# Side-chain replacements in a minibinder against a RuvABC endonuclease subunit

The target was the endonuclease subunit of the Holliday junction resolvasome RuvABC from Dysgonomonas.

Target sequence: MKIRAAFDVGKDGAFVVFRDEKPIEKTVMPTVGNQIDLTLIRDILRKYDCENIHVVIEDVHAIFGAAAKSTFNFGWSLGILEGMLAGMGIPYTKVAPKVWQKEMWQGVSPVYKSGKAIDTKATSLIAAKRLFPNEDLRKSGRATLPHDGIVDALLMAEYCRRKF

Starting binder sequence: QEEEREEARRVRNALFDEILRLEEEEESTSEEARAETFAFFQSVALEFLEAVRRGALEEFFRRTIREFRELRRRRRRR

Predicted structure:
Amino acid sequence: MKIRAAFDVGKDGAFVVFRDEKPIEKTVMPTVGNQIDLTLIRDILRKYDCENIHVVIEDVHAIFGAAAKSTFNFGWSLGILEGMLAGMGIPYTKVAPKVWQKEMWQGVSPVYKSGKAIDTKATSLIAAKRLFPNEDLRKSGRATLPHDGIVDALLMAEYCRRKF
Amino acid sequence: QEEEREEARRVRNALFDEILRLEEEEESTSEEARAETFAFFQSVALEFLEAVRRGALEEFFRRTIREFRELRRRRRRR
């Protein structure tokens, strides 16, 4: 049994867990206020901790243009998650966005915004639908649209499955 | 358990508010300074987890504010 997981800690974050080749959980990051829920994250990590586990978290260093408090929250959430993984002895790797995107977007023509910048959310959604056409990408059964955090976490968890 | 979680939340919020106040005392903040503050919060989150475990949140708060003031002092020398 092989557990591979990823956490997207950003604004609309999520986590995804694979057992072998199958995603067995896709869930919005638990929060209280604007902070990740420490107890619930610990319980999630304990639930899936096993002798053959690896976790990917995104290696993000700066958020320019964001409000100061949002910057504090993002840095704090990343530190909390990394600290829990390290303290629990769970193997993990920090991966830059461009690195996992390059792998996961193979075979997908990038979508562009009107200003010629790549629309990373749209491109990732196409990649996720291509790789996992039968997976529900919504945050809940009541939602009508895919959830950006779940899409990103799903791709990062698949990246984790491929590389570790 | 509920009281301990509420105290941890209060201490975290107080820390954020005090550091935000200190950042606002600077009339402008460079991208480098913002990145340093991001990294600071990332690093002290680990110490916060330990402080929660040991019940040492007041000591953590005071030490962390002192460390942030030192970070700002080093910025001004550059």

All structures and binding outcomes described here were predicted computationally, and none came from an assay.

## R5E, F41L, A45P and L49V

In the starting binder, Arg5 in helix 1 grazed target Thr39. In helix 2, Phe41 lay against target Phe72 and Trp76, Ala45 against Trp76, Gly79 and Ile80, and Leu49 against Ile80 and Gly83. With all four replaced, predicted binding moved sharply downward.

No reliable pose emerged. Proline probably disrupted helix 2 where it met the target, although its effect was not isolated.

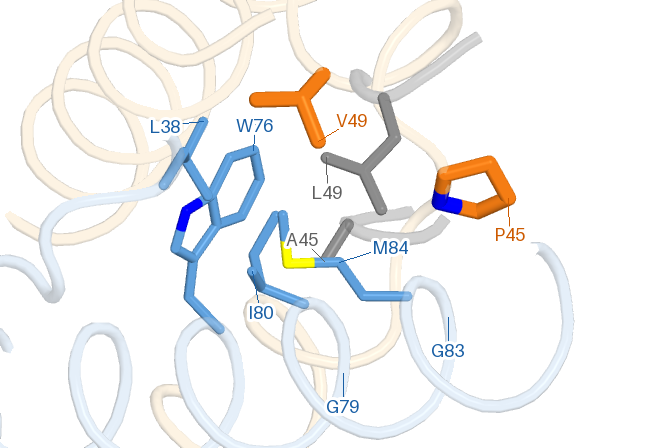
A45P and L49V laid onto the parent's pose near target Trp76, Ile80 and Gly83, with old side chains gray, new ones orange and target residues blue. Here and below, any dashes link polar atoms that lie close in one sampled model; the description keeps to bonds found in a majority of the models.

## F16R, R34F, V44G and A45V

Binder Phe16, Val44 and Ala45 all touched target Trp76, while binder Arg34 hydrogen-bonded to the backbone of target Ala66. In the predictions, this mutant looked like a long step backward.

The binder could not be placed with confidence. Glycine may have destabilized helix 2, and valine may have crowded the close approach to target Gly79.

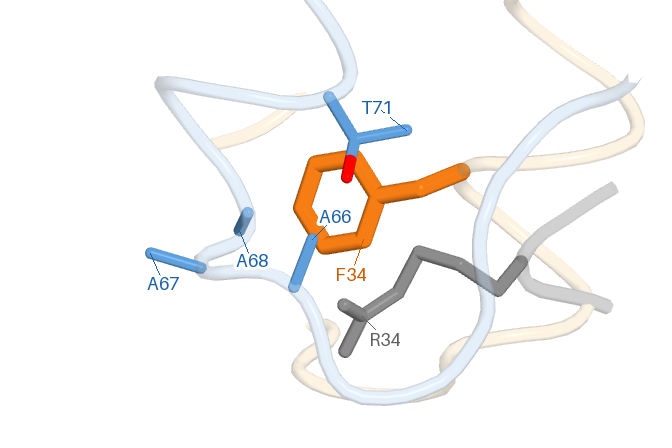
R34F beside target Ala66, Ala67, Ala68 and Thr71.

## R12L, F16L, D17E and F38Y

Binder Arg12 rested on target Gln35 and Trp76, and Phe16 on target Phe72, Asn73 and Trp76. Asp17 had no stable partner, whereas Phe38 met a target patch including Val60, Phe74 and Leu78. The computed binding call was a large gain, and this mutant became the parent.

The pose shifted. Leu12 contacted target Gln35, Leu38 and Trp76, with a backbone hydrogen bond to Gln35. Leu16 met target Gln35, Phe72 and Trp76, while Glu17 stayed peripheral. Tyr38 lay on target Leu78 and Gly79 and hydrogen-bonded to Glu82. Binder Arg34 lost its backbone bond, but Arg5 and Arg9 now paired with target Asp43 and Asp37. These new polar anchors plausibly favored the shifted pose, though no single replacement could be credited.

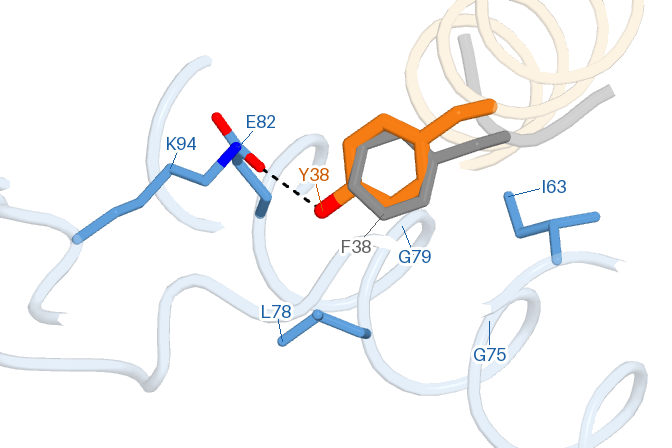
F38Y near target Leu78, Gly79 and Glu82, with the earlier binder laid onto the mutant's pose.

## R5L, L12I, L15I and L46K

In the parent, Arg5 formed a salt bridge with target Asp43, Leu12 and Leu15 touched target Trp76, and Leu46 touched target Gly87. When these replacements were introduced, the predicted verdict was severe impairment.

No dependable complex was obtained. Losing the salt bridge may have contributed, as may placing two β-branched side chains in a helix.

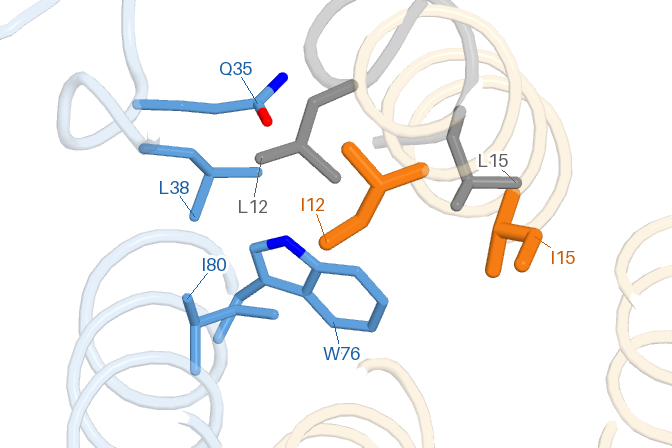
L12I and L15I beside target Gln35, Leu38 and Trp76.

## R5Q, R9L, N13Y and R34L

Binder Arg5 and Arg9 paired with target Asp43 and Asp37, Asn13 hydrogen-bonded to target Gln35, and Arg34 touched target Ile63. The direction of modelled binding was steeply downward.

The mutant had no convincing pose, probably because three polar anchors of helix 1 were changed at once.

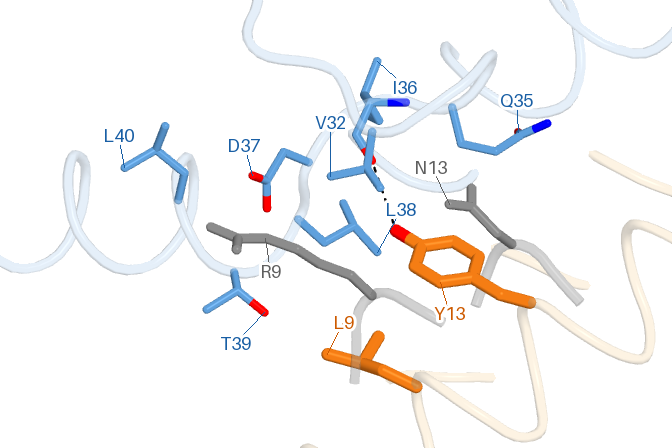
N13Y and R9L near target Val32, Gln35 and Asp37.

## L16K

Binder Leu16 sat in helix 1 among target Gln35, Phe72 and Trp76. The L16K mutant looked like an improvement in predicted binding and became the parent.

Lys16 kept both aromatic contacts and added hydrogen bonds to target Asn73 and the Asn34 backbone, while binder Leu49 lost contact with target Arg42. Lysine apparently suited this mixed site because its methylene groups could cover the rings while its amino group reached polar partners.

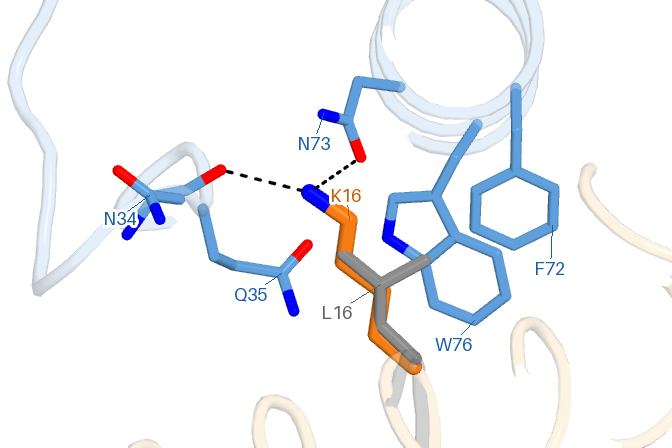
L16K among target Asn34, Phe72, Asn73 and Trp76.

## L20I, E27R, Y38F and Q42R

Binder Leu20 touched target Lys69 and Phe72, and Glu27, in the loop, had no lasting contact. Tyr38 hydrogen-bonded to target Glu82, and Gln42 lay along target Gly79, Glu82 and Gly83. The call for predicted binding was a heavy loss.

No pose could be trusted. Removing the Tyr38 hydroxyl precluded its hydrogen bond, a plausible cause that could not be separated from the other replacements.

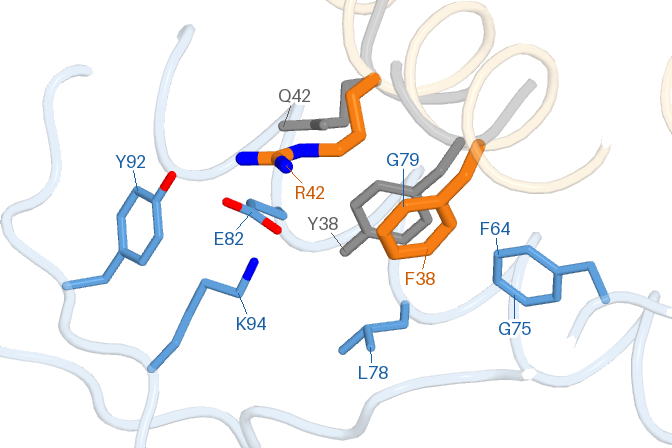
Y38F and Q42R laid onto the parent's pose near target Leu78, Gly79 and Glu82.

## E23F

Binder Glu23, late in helix 1, only brushed target Ala66 and Phe72. With phenylalanine introduced, the computed verdict was strong impairment.

The binder's placement became uncertain, which the slight contacts of Glu23 did not explain.

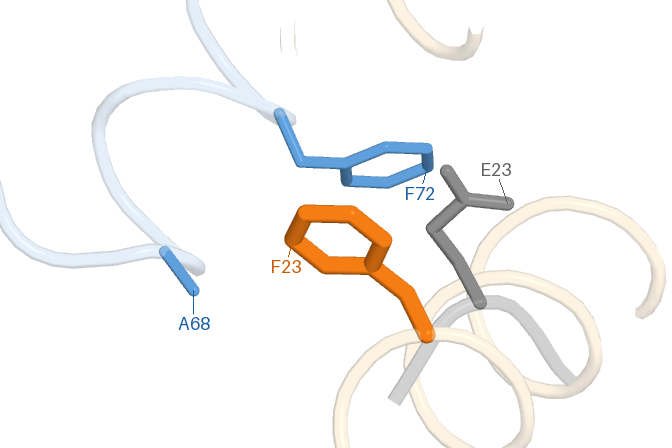
E23F beside target Ala68 and Phe72.

## E23F, E24L, L46I and V52I

Binder Glu23 lightly touched target Ala66 and Phe72, as Glu24 did target Lys69, and Val52 target Thr39 and Arg42. Leu46 rested on target Gly83 and Gly87. Predicted binding moved upward, and all four replacements were carried forward.

Phe23 packed against target Phe72 and Leu24 against target Ala68. Ile46 kept only the Gly83 contact, and Ile52 remained marginal. Phe23 and Leu24 may have formed a joint hydrophobic patch. Since E23F alone had been strongly unfavorable, its effect appeared to depend on at least one accompanying replacement.

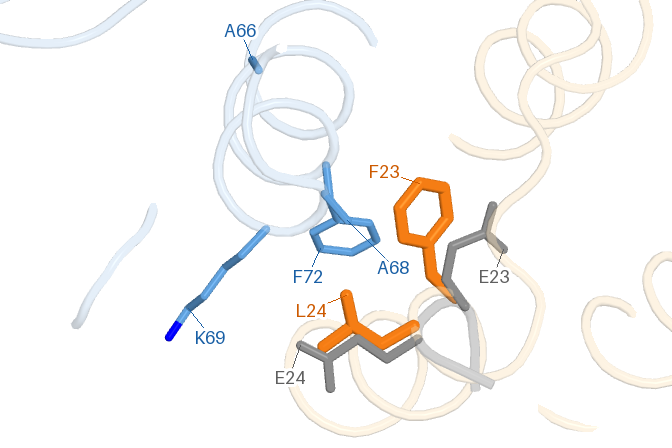
E23F and E24L near target Ala68, Lys69 and Phe72.

## R9K, F23W, L24Y and F48M

Binder Arg9 touched target Val32 and paired with Asp37. Phe23 and Leu24 met target Phe72 and Ala68, respectively, and Phe48 covered target Leu38 and Thr39. As modelled, this mutant looked like a step backward.

Trp23 still reached target Phe72, but Lys9 lacked the salt bridge, Tyr24 had no steady partner, and Met48 only grazed target Leu38. Together, these losses probably accounted for the decline.

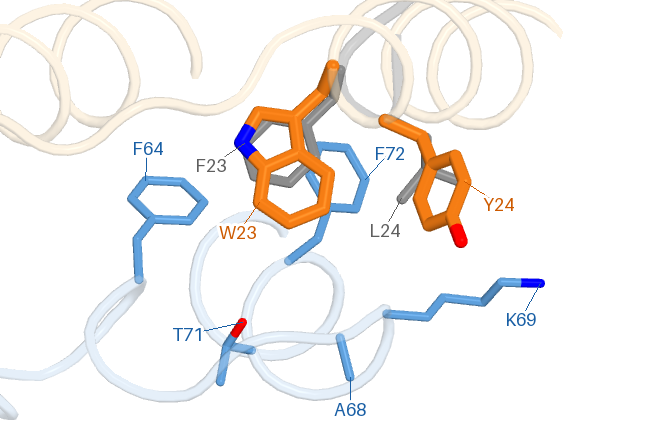
F23W and L24Y near target Ala68, Lys69 and Phe72.

## R5E

Binder Arg5 lay against target Thr39 and formed a salt bridge with Asp43. The predicted binding call for reversing its charge was a large loss.

Glu5 paired with target Arg42 instead. Binder Asn13 lost its hydrogen bond to target Gln35, and Tyr38 exchanged target Leu78 and Gly79 for Gly75. The original bridge therefore seemed to position the wider interface in a way its substitute could not.

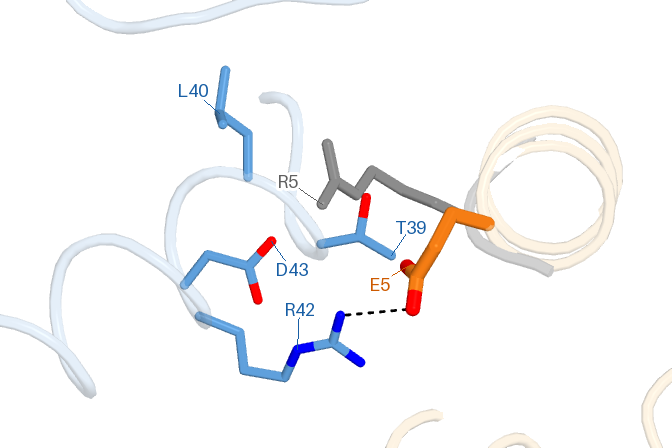
R5E beside target Thr39, Arg42 and Asp43.

## Q42I

Binder Gln42, in helix 2, contacted target Gly79, Glu82 and Gly83. When isoleucine was introduced, the verdict for modelled binding was essentially no change, and the parent was retained.

Ile42 touched the same three residues, suggesting that packing mattered more here than the glutamine amide.

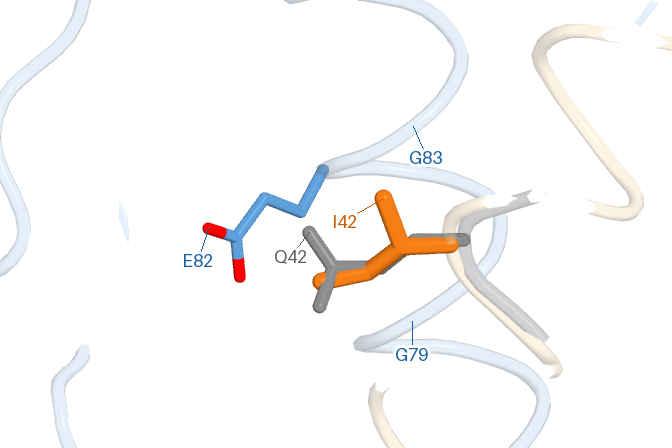
Q42I against target Gly79, Glu82 and Gly83.

## K16D, L20P, F23L and F41R

All four original binder residues touched target Phe72. Lys16 also hydrogen-bonded to target Asn34 and Asn73, and Phe41 covered target Gly75, Trp76 and Gly79. The direction of expected binding was sharply downward.

No credible pose remained. Proline probably distorted helix 1, aspartate could not donate lysine's hydrogen bonds, and arginine brought charge to a nonpolar patch.

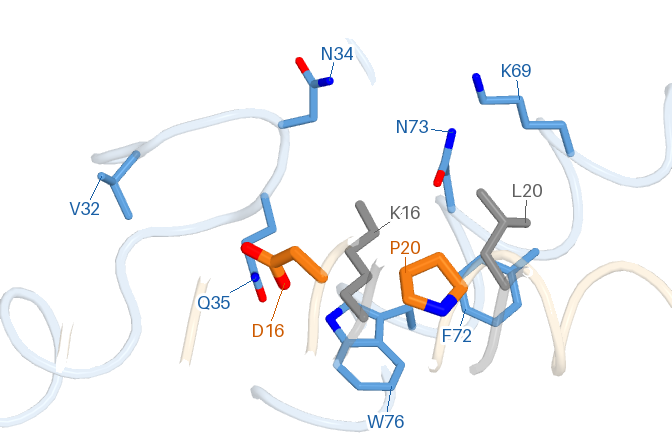
K16D and L20P laid onto the parent's pose near target Asn34, Lys69, Phe72 and Asn73.

## K16H, I19L, Y38K and Q42K

Binder Lys16 linked target Asn34 and Asn73, Ile19 touched target Phe72 and Trp76, and Tyr38 and Gln42 both met target Glu82. This mutant looked like a setback for predicted binding.

His16 hydrogen-bonded to target Gln35 and Asn73 but no longer to Asn34, Leu19 lost target Trp76, and Lys38 made only glancing contacts. Lys42 gained a salt bridge to target Glu82 and a hydrogen bond to Tyr92, apparently too little to offset the lost packing.

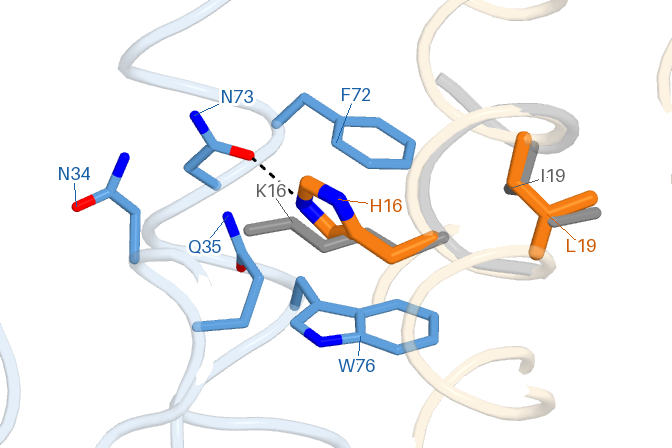
K16H and I19L near target Gln35, Phe72, Asn73 and Trp76.

## R5L, I19V, E27Y and I46M

Binder Arg5 paired with target Asp43, Ile19 lay on target Phe72 and Trp76, and Ile46 on target Gly83, while Glu27 had no regular partner. Once these were replaced, the computed verdict was severe impairment.

No well-defined complex resulted. As in the earlier mutants that broke it, loss of the Arg5 salt bridge was a likely contributor.

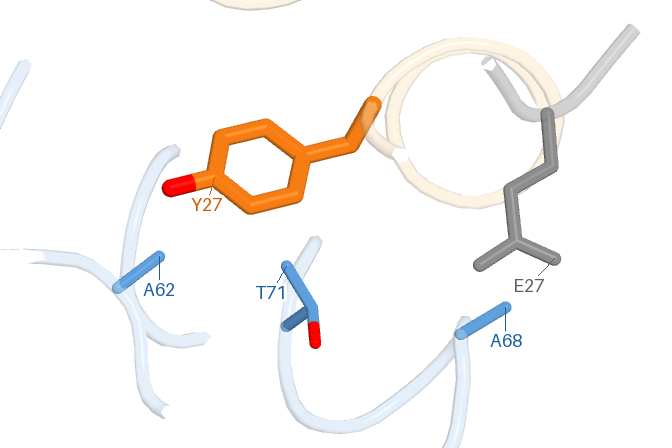
E27Y laid onto the parent's pose near target Ala62, Ala68 and Thr71.

## The resulting design and the target's preferences

The best design carried R12L, L16K (originally Phe16), D17E, E23F, E24L, F38Y, L46I and V52I. It was predicted to bind far better than the starting design, through a confidently modelled interface.

Final binder sequence: QEEEREEARRVLNALKEEILRLFLEEESTSEEARAETYAFFQSVAIEFLEAIRRGALEEFFRRTIREFRELRRRRRRR

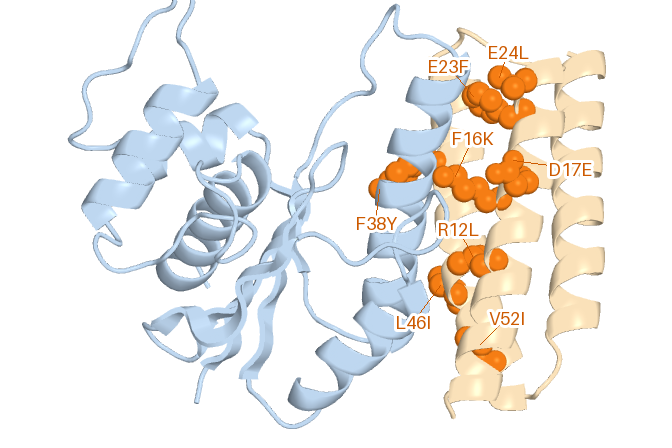
The whole final complex, with the target pale blue, the binder pale orange and side chains differing from the start as orange spheres.

On binder helix 1, the predictions favored arginines at positions 5 and 9 facing target Asp43 and Asp37, Leu12 and Asn13 beside target Gln35, and a lysine at 16 that both packed and donated hydrogen bonds. Single replacements supported Arg5 and Lys16 most directly. Hydrophobic side chains at binder positions 15, 19, 20 and 23 covered target Phe72 and Trp76, although Phe23 was favored only alongside Leu24, Ile46 and Ile52.

On helix 2, the favored design placed Tyr38 by target Glu82, aromatic rings at 41 and 48, and a small residue at 45, all inferred from combined replacements. Position 42 accepted glutamine or isoleucine. The predictions argued against reversing the charge at position 5 and, less directly, against helical prolines, loss of the polar anchors, and charged side chains at 38 or 41.